The binder covers a surface of helices, short strands and loops on a rhodanese-related sulfurtransferase from Actinomycetota, where hydrophobic side chains lie among acidic residues and exposed backbone.

Target sequence: MDSRPAIDRVLDESREGMRRTQVGELLALVDAGALVVDTRPVEQRERDGELPGALVVDRNVLEWRLDPTSPNRLDVADDPDRVVVVVCNEGYSSSLAAESLRRLGLRNATDLEGGFQAWLSVQPGSGTSRS

Starting antibody Fv: VH: EVQLVQSGAEVKKPGESLKISCKGSGYAFINNYIGWVRQMPGKGLEWMGIISPLQNEIRYSPSFQGQVTISADKSITTAYLQWSSLKASDTAMYYCARHRFFLPLNFMDLWGQGTLVTVSS VL: DIVMTQTPLSSPVTLGQPASISCRSSQSVLHRNGYNYLSWLQQRPGQPPRLLIYEASNRASGVPDRFSGSGAGTDFTLKISRVEAEDVGVYYCMQTLEYPFTFGGGTKVEIK

Binder residues carry H: for the heavy chain or L: for the light chain, and unprefixed residues belong to the target. Numbering is sequential along each chain. Every structure and outcome here is a computed prediction, plausible but unconfirmed by measurement. Each step modifies the incumbent, the best design so far.

Problem 1. In CDR-H2, H:L54 rests against L55 and V76. Do you expect H:L54M to push affinity up or down?

Solution. Down, by prediction. Methionine keeps both partners and reaches L35, while H:P104 meets Q123. These added contacts do not explain the loss, though ordering a more flexible side chain may be costly.

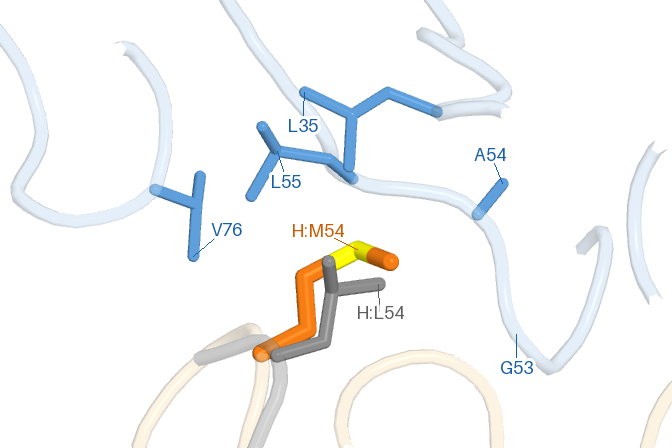
H:L54M near L35, L55 and V76, with the old side chain gray, the new one orange and target residues blue. Each close-up shows one of several predicted models, with close polar atoms joined by dashes; only those that persist from model to model count as bonds in the text.

Problem 2. In CDR-H3, H:F101 only grazes P52 and G53. What does H:F101M do to binding?

Solution. Nothing notable is predicted, and the incumbent stays. Methionine grazes the same residues, suggesting that the ring contributes little.

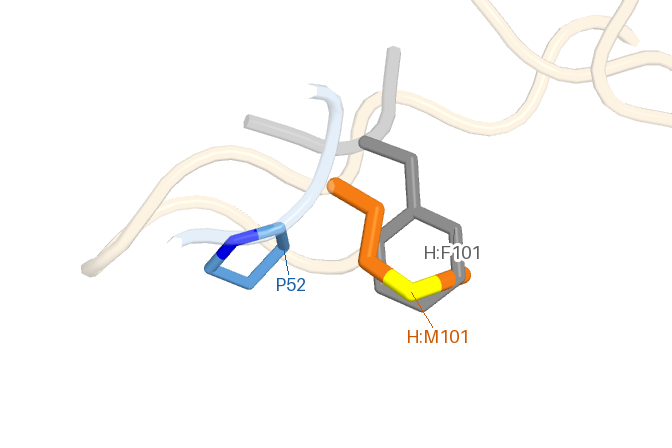
H:F101M beside P52.

Problem 3. Return to H:L54, against L55 and V76. Verdict on H:L54R?

Solution. Strongly detrimental in the model, which finds no reliable binding pose. This hydrophobic patch probably cannot compensate for stripping water from a charged group.

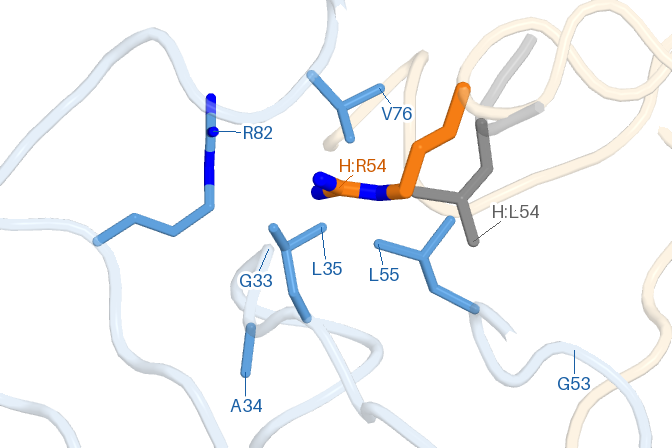
H:L54R overlaid on the incumbent's pose, near L35, L55, V76 and R82.

Problem 4. H:A28 skims V30 through G33, H:Y33 has no stable target contact, and L:R32 hydrogen-bonds to the D48 backbone. Would H:A28S, H:Y33F and L:R32K together move affinity up or down?

Solution. Far down, the model predicts, with no dependable pose. Lysine may miss the bond that the longer arginine makes, but no single substitution can be blamed.

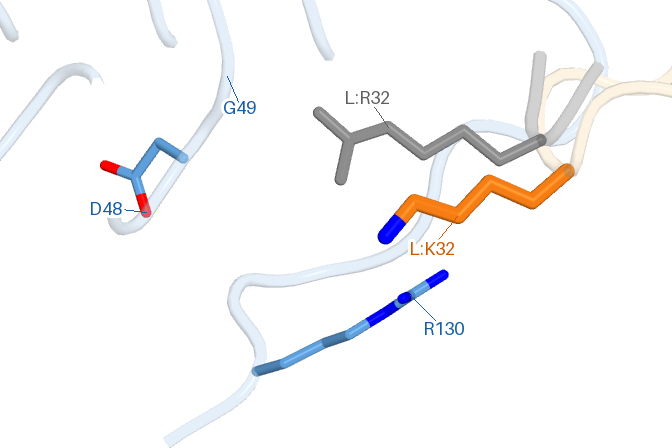
L:R32K overlaid on the incumbent's pose, near D48, G49 and R130.

Problem 5. In CDR-H2, H:Q55 leans on the target's L55. What does H:Q55F do to binding?

Solution. It greatly weakens predicted binding and leaves the pose uncertain. A rigid ring may be too bulky here, even beside a hydrophobic partner.

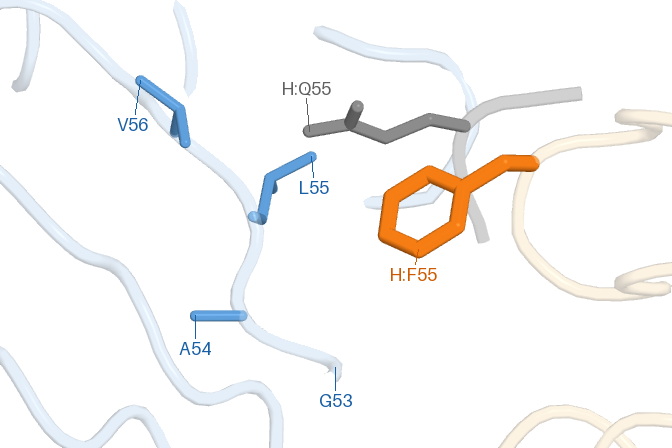
H:Q55F near G53, A54, L55 and V56.

Problem 6. In CDR-H3, H:L103 lies against P52. Verdict on H:L103G?

Solution. Beneficial in the model, so this becomes the incumbent. The glycine backbone hydrogen-bonds to that of P52, and neighboring H:F102 gains V36, L51 and G53. Added flexibility probably helps this version of the loop settle against the target.

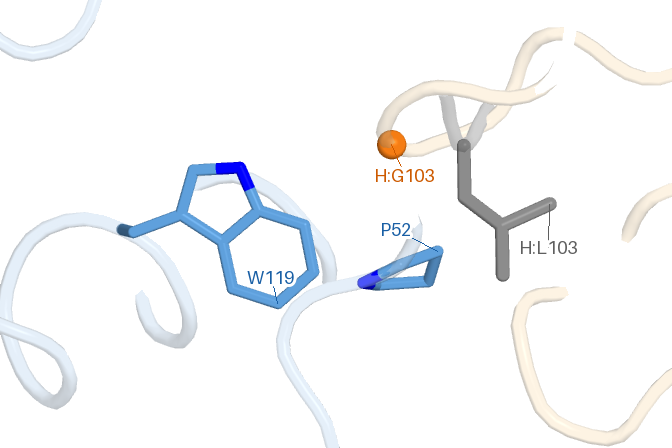
H:L103G near P52 and W119.

Problem 7. In CDR-L2, L:S57 makes no lasting target contact. In your view, does L:S57R push affinity up or down?

Solution. Neither direction, the prediction suggests, so serine stays. Arginine also finds no steady partner, which likely explains the indifference.

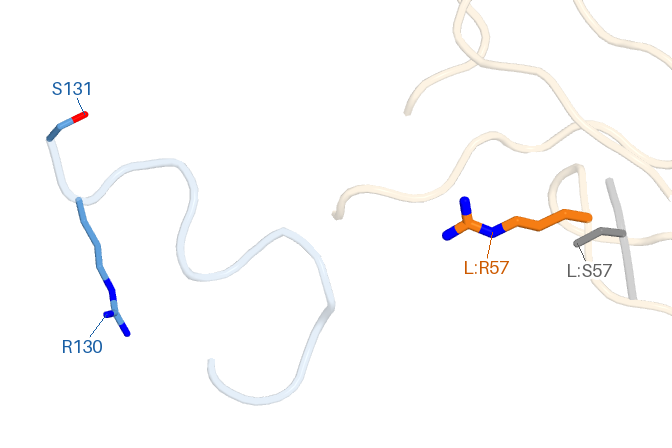
L:S57R with R130 and S131.

Problem 8. Adjacent L:A56 also lacks a steady target partner. What does L:A56H do to binding?

Solution. Predicted binding holds steady, and alanine stays. Histidine forms no lasting contact either, so this stretch appears to lie outside the interface.

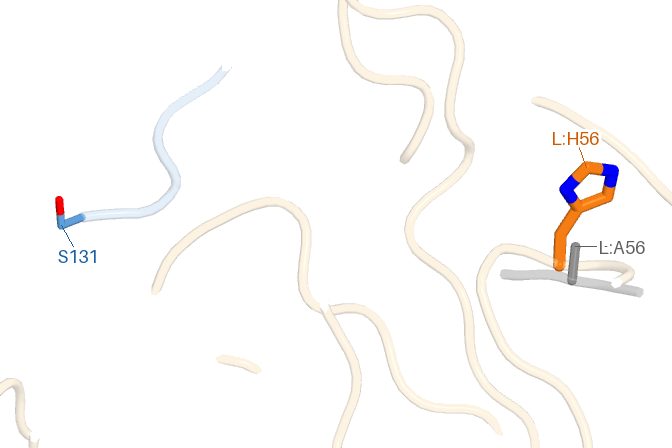
L:A56H with S131.

Problem 9. H:P104 brushes Q123, H:L105 sits against L27, and L:Y37 has no consistent target contact. Verdict on combining H:P104F, H:L105T and L:Y37S?

Solution. Severely detrimental as computed, with no trustworthy pose. The smaller, more polar threonine may cover L27 poorly, although either accompanying substitution could disturb the loops.

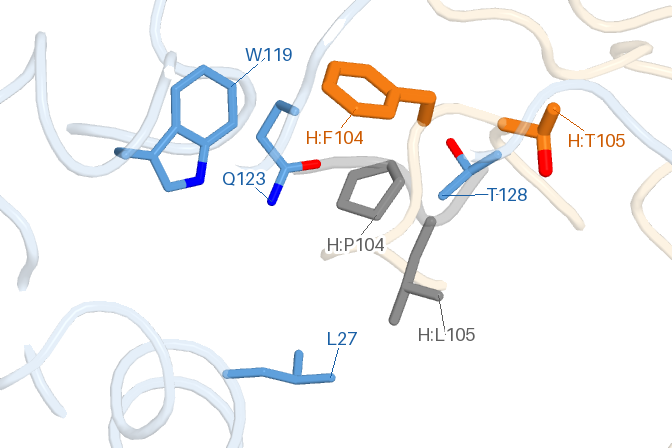
H:P104F and H:L105T overlaid on the incumbent's pose, near L27, W119 and Q123.

Problem 10. Again H:P104 brushes Q123 and H:L105 meets L27, while L:Y35 has no steady contact in this incumbent. Do H:P104A, H:L105Y and L:Y35D send affinity up or down?

Solution. Sharply down in the prediction, without a settled pose. This step and the previous one both remove H:L105, hinting that leucine suits L27, but neither isolates it.

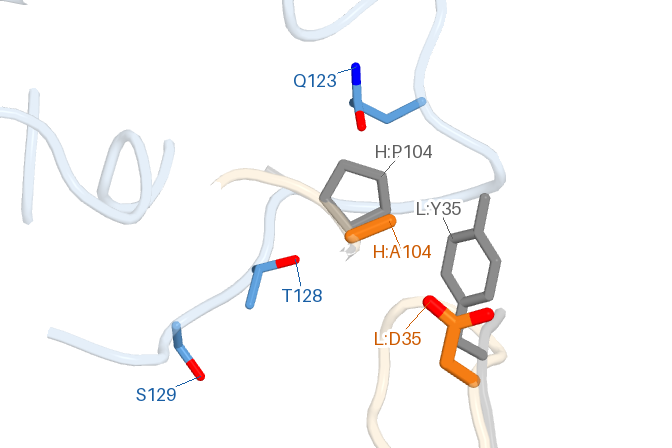
L:Y35D and H:P104A near Q123, T128 and S129.

Problem 11. H:I34 has no stable target contact, H:F101 skims G53, and H:P104 brushes Q123. What do H:I34V, H:F101A and H:P104N do to binding?

Solution. They greatly strengthen predicted binding, and all three join H:L103G in the incumbent. H:N104 hydrogen-bonds to Q123, H:A101 grazes P52 and G53, H:V34 finds no target partner, and H:F102 loses L51. Asparagine offers an amide side chain that proline lacks, a plausible source of the gain, but the credit belongs to the set.

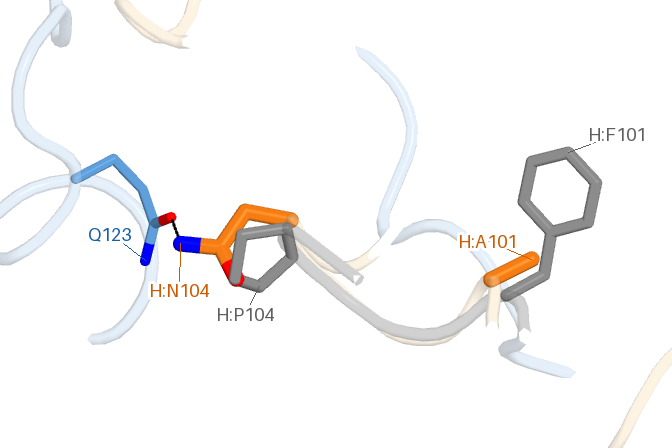
H:P104N and H:F101A with Q123.

Problem 12. In CDR-L1, L:N33 shares a backbone-to-backbone hydrogen bond with G125. Verdict on L:N33Q?

Solution. Neutral in the model, and not retained. Glutamine loses that bond and only skims W119, L120, P124 and G125. Framework residue H:K74 gains a hydrogen bond to the D75 backbone, perhaps compensating.

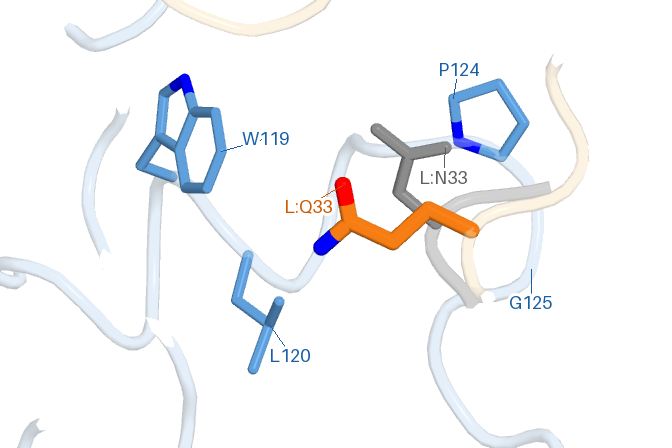
L:N33Q near W119, L120, P124 and G125.

Problem 13. H:Q55 touches L55, while H:G103 and L:N33 bond backbone to backbone with P52 and G125, respectively. Would H:Q55E, H:G103L and L:N33R move affinity up or down?

Solution. Neither, by prediction, so the incumbent stands. All three interactions persist. H:L103 adds L26, L27, L51 and W119, and L:R33 adds W119 and Q123. Elsewhere, L:Y35 hydrogen-bonds to Q123 and H:F102 trades L26 for P52. The contacts do not explain the lack of gain, but they suggest that this loop can bond to P52 without glycine.

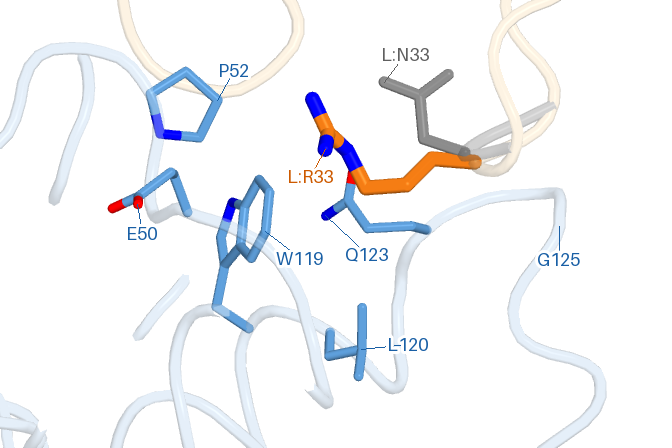
L:N33R near W119, Q123 and G125.

Problem 14. In CDR-H3, H:R100 forms a salt bridge with D31. What does H:R100L do to binding?

Solution. It drastically weakens modelled binding, and no convincing pose emerges. Leucine cannot pair with a carboxylate, so the salt bridge is probably an important anchor.

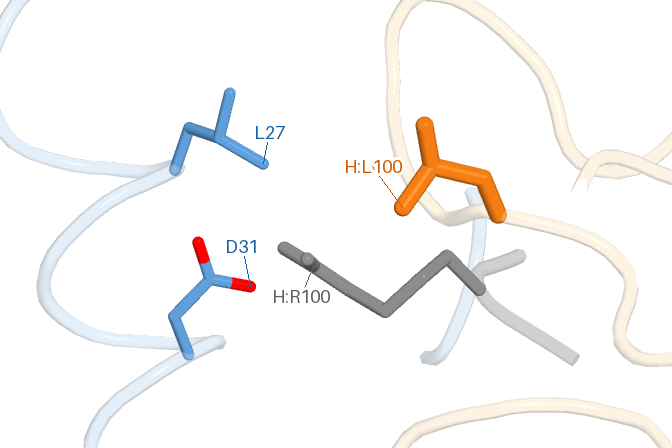
H:R100L near L27 and D31.

Problem 15. In the incumbent's CDR-L1, L:G34 lightly touches P124 and G125. Verdict on L:G34R?

Solution. Neutral as predicted, so glycine stays. Arginine lies more fully against both residues, but packing at this edge may be worth little.

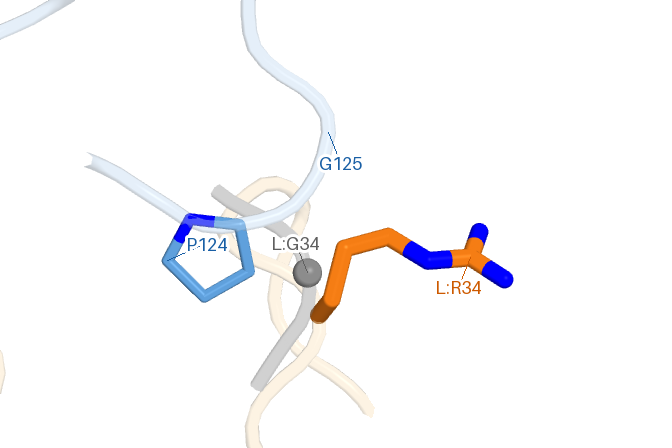
L:G34R beside P124 and G125.

Problem 16. H:N31 rests on V30 and hydrogen-bonds to the V30 and A34 backbones. H:F102 nestles among L26, V30, V36 and G53, and L:Y35 meets P124. Do H:N31P, H:F102E and L:Y35N push affinity up or down?

Solution. Steeply down in the model, with no reliable pose. Proline cannot donate hydrogen bonds, and glutamate brings charge to a hydrophobic patch. Either could hurt, as could losing the tyrosine.

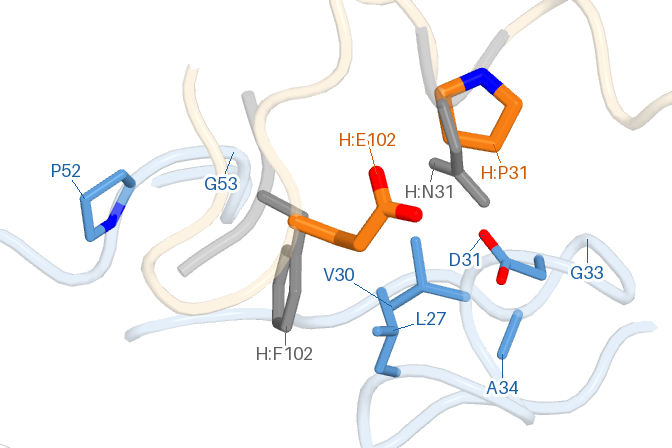
H:F102E and H:N31P overlaid on the incumbent's pose, near V30, A34, P52 and G53.

Problem 17. H:N31 bonds to V30 and A34, H:L54 now contacts L35, L55 and V76, and H:Q55 touches L55. What do H:N31W, H:L54S and H:Q55M do to binding?

Solution. They weaken predicted binding severely, leaving the pose unresolved. Tryptophan may crowd the target's backbone and serine may leave the hydrophobic patch uncovered, but the three effects cannot be separated.

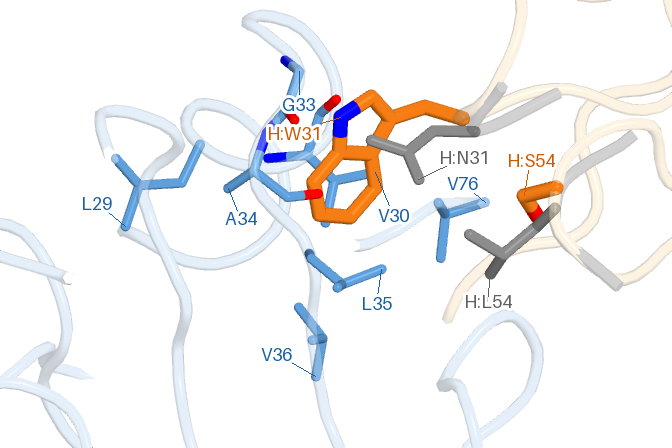
H:N31W and H:L54S overlaid on the incumbent's pose, near V30, A34, L35 and V76.

The best design is the incumbent from step 11, carrying H:I34V, H:F101A, H:L103G and H:P104N. It is predicted to bind far better than the starting Fv, and its interface is modelled with confidence.

Final sequence: VH: EVQLVQSGAEVKKPGESLKISCKGSGYAFINNYVGWVRQMPGKGLEWMGIISPLQNEIRYSPSFQGQVTISADKSITTAYLQWSSLKASDTAMYYCARHRAFGNLNFMDLWGQGTLVTVSS VL: DIVMTQTPLSSPVTLGQPASISCRSSQSVLHRNGYNYLSWLQQRPGQPPRLLIYEASNRASGVPDRFSGSGAGTDFTLKISRVEAEDVGVYYCMQTLEYPFTFGGGTKVEIK

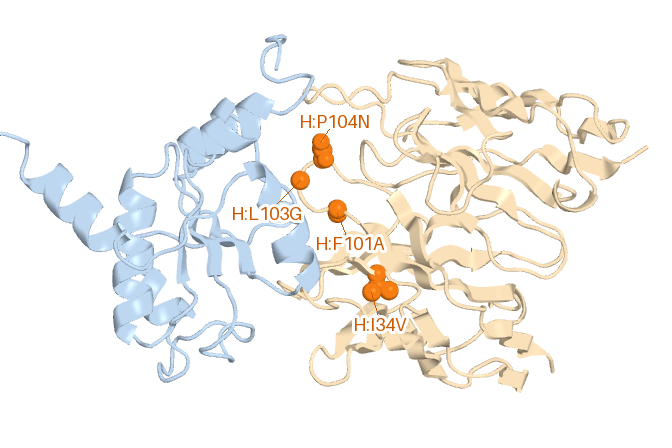
The final complex, with the target pale blue, the binder pale orange and side chains that differ from the start as orange spheres.

Against this target, the predictions most directly favor a positively charged H:R100 opposite D31 and a branched, hydrophobic H:L54 against L35, L55 and V76. Beside it, H:Q55 appears to need a slender side chain. Combined substitutions suggest, less firmly, keeping the small amide of H:N31 for the V30 and A34 backbones, the ring of H:F102 among L26, V30 and V36, and the aliphatic H:L105 on L27.

The predictions also favor a CDR-H3 whose backbone reaches P52, as with H:G103, and the combination that places polar H:N104 by Q123. The light chain's contacts around P124 and G125 tolerate change at L:N33 and L:G34, but extra packing there brings no predicted gain. The changes to avoid are charge on the hydrophobic patches, an aromatic ring in place of H:Q55, and loss of the salt bridge to D31.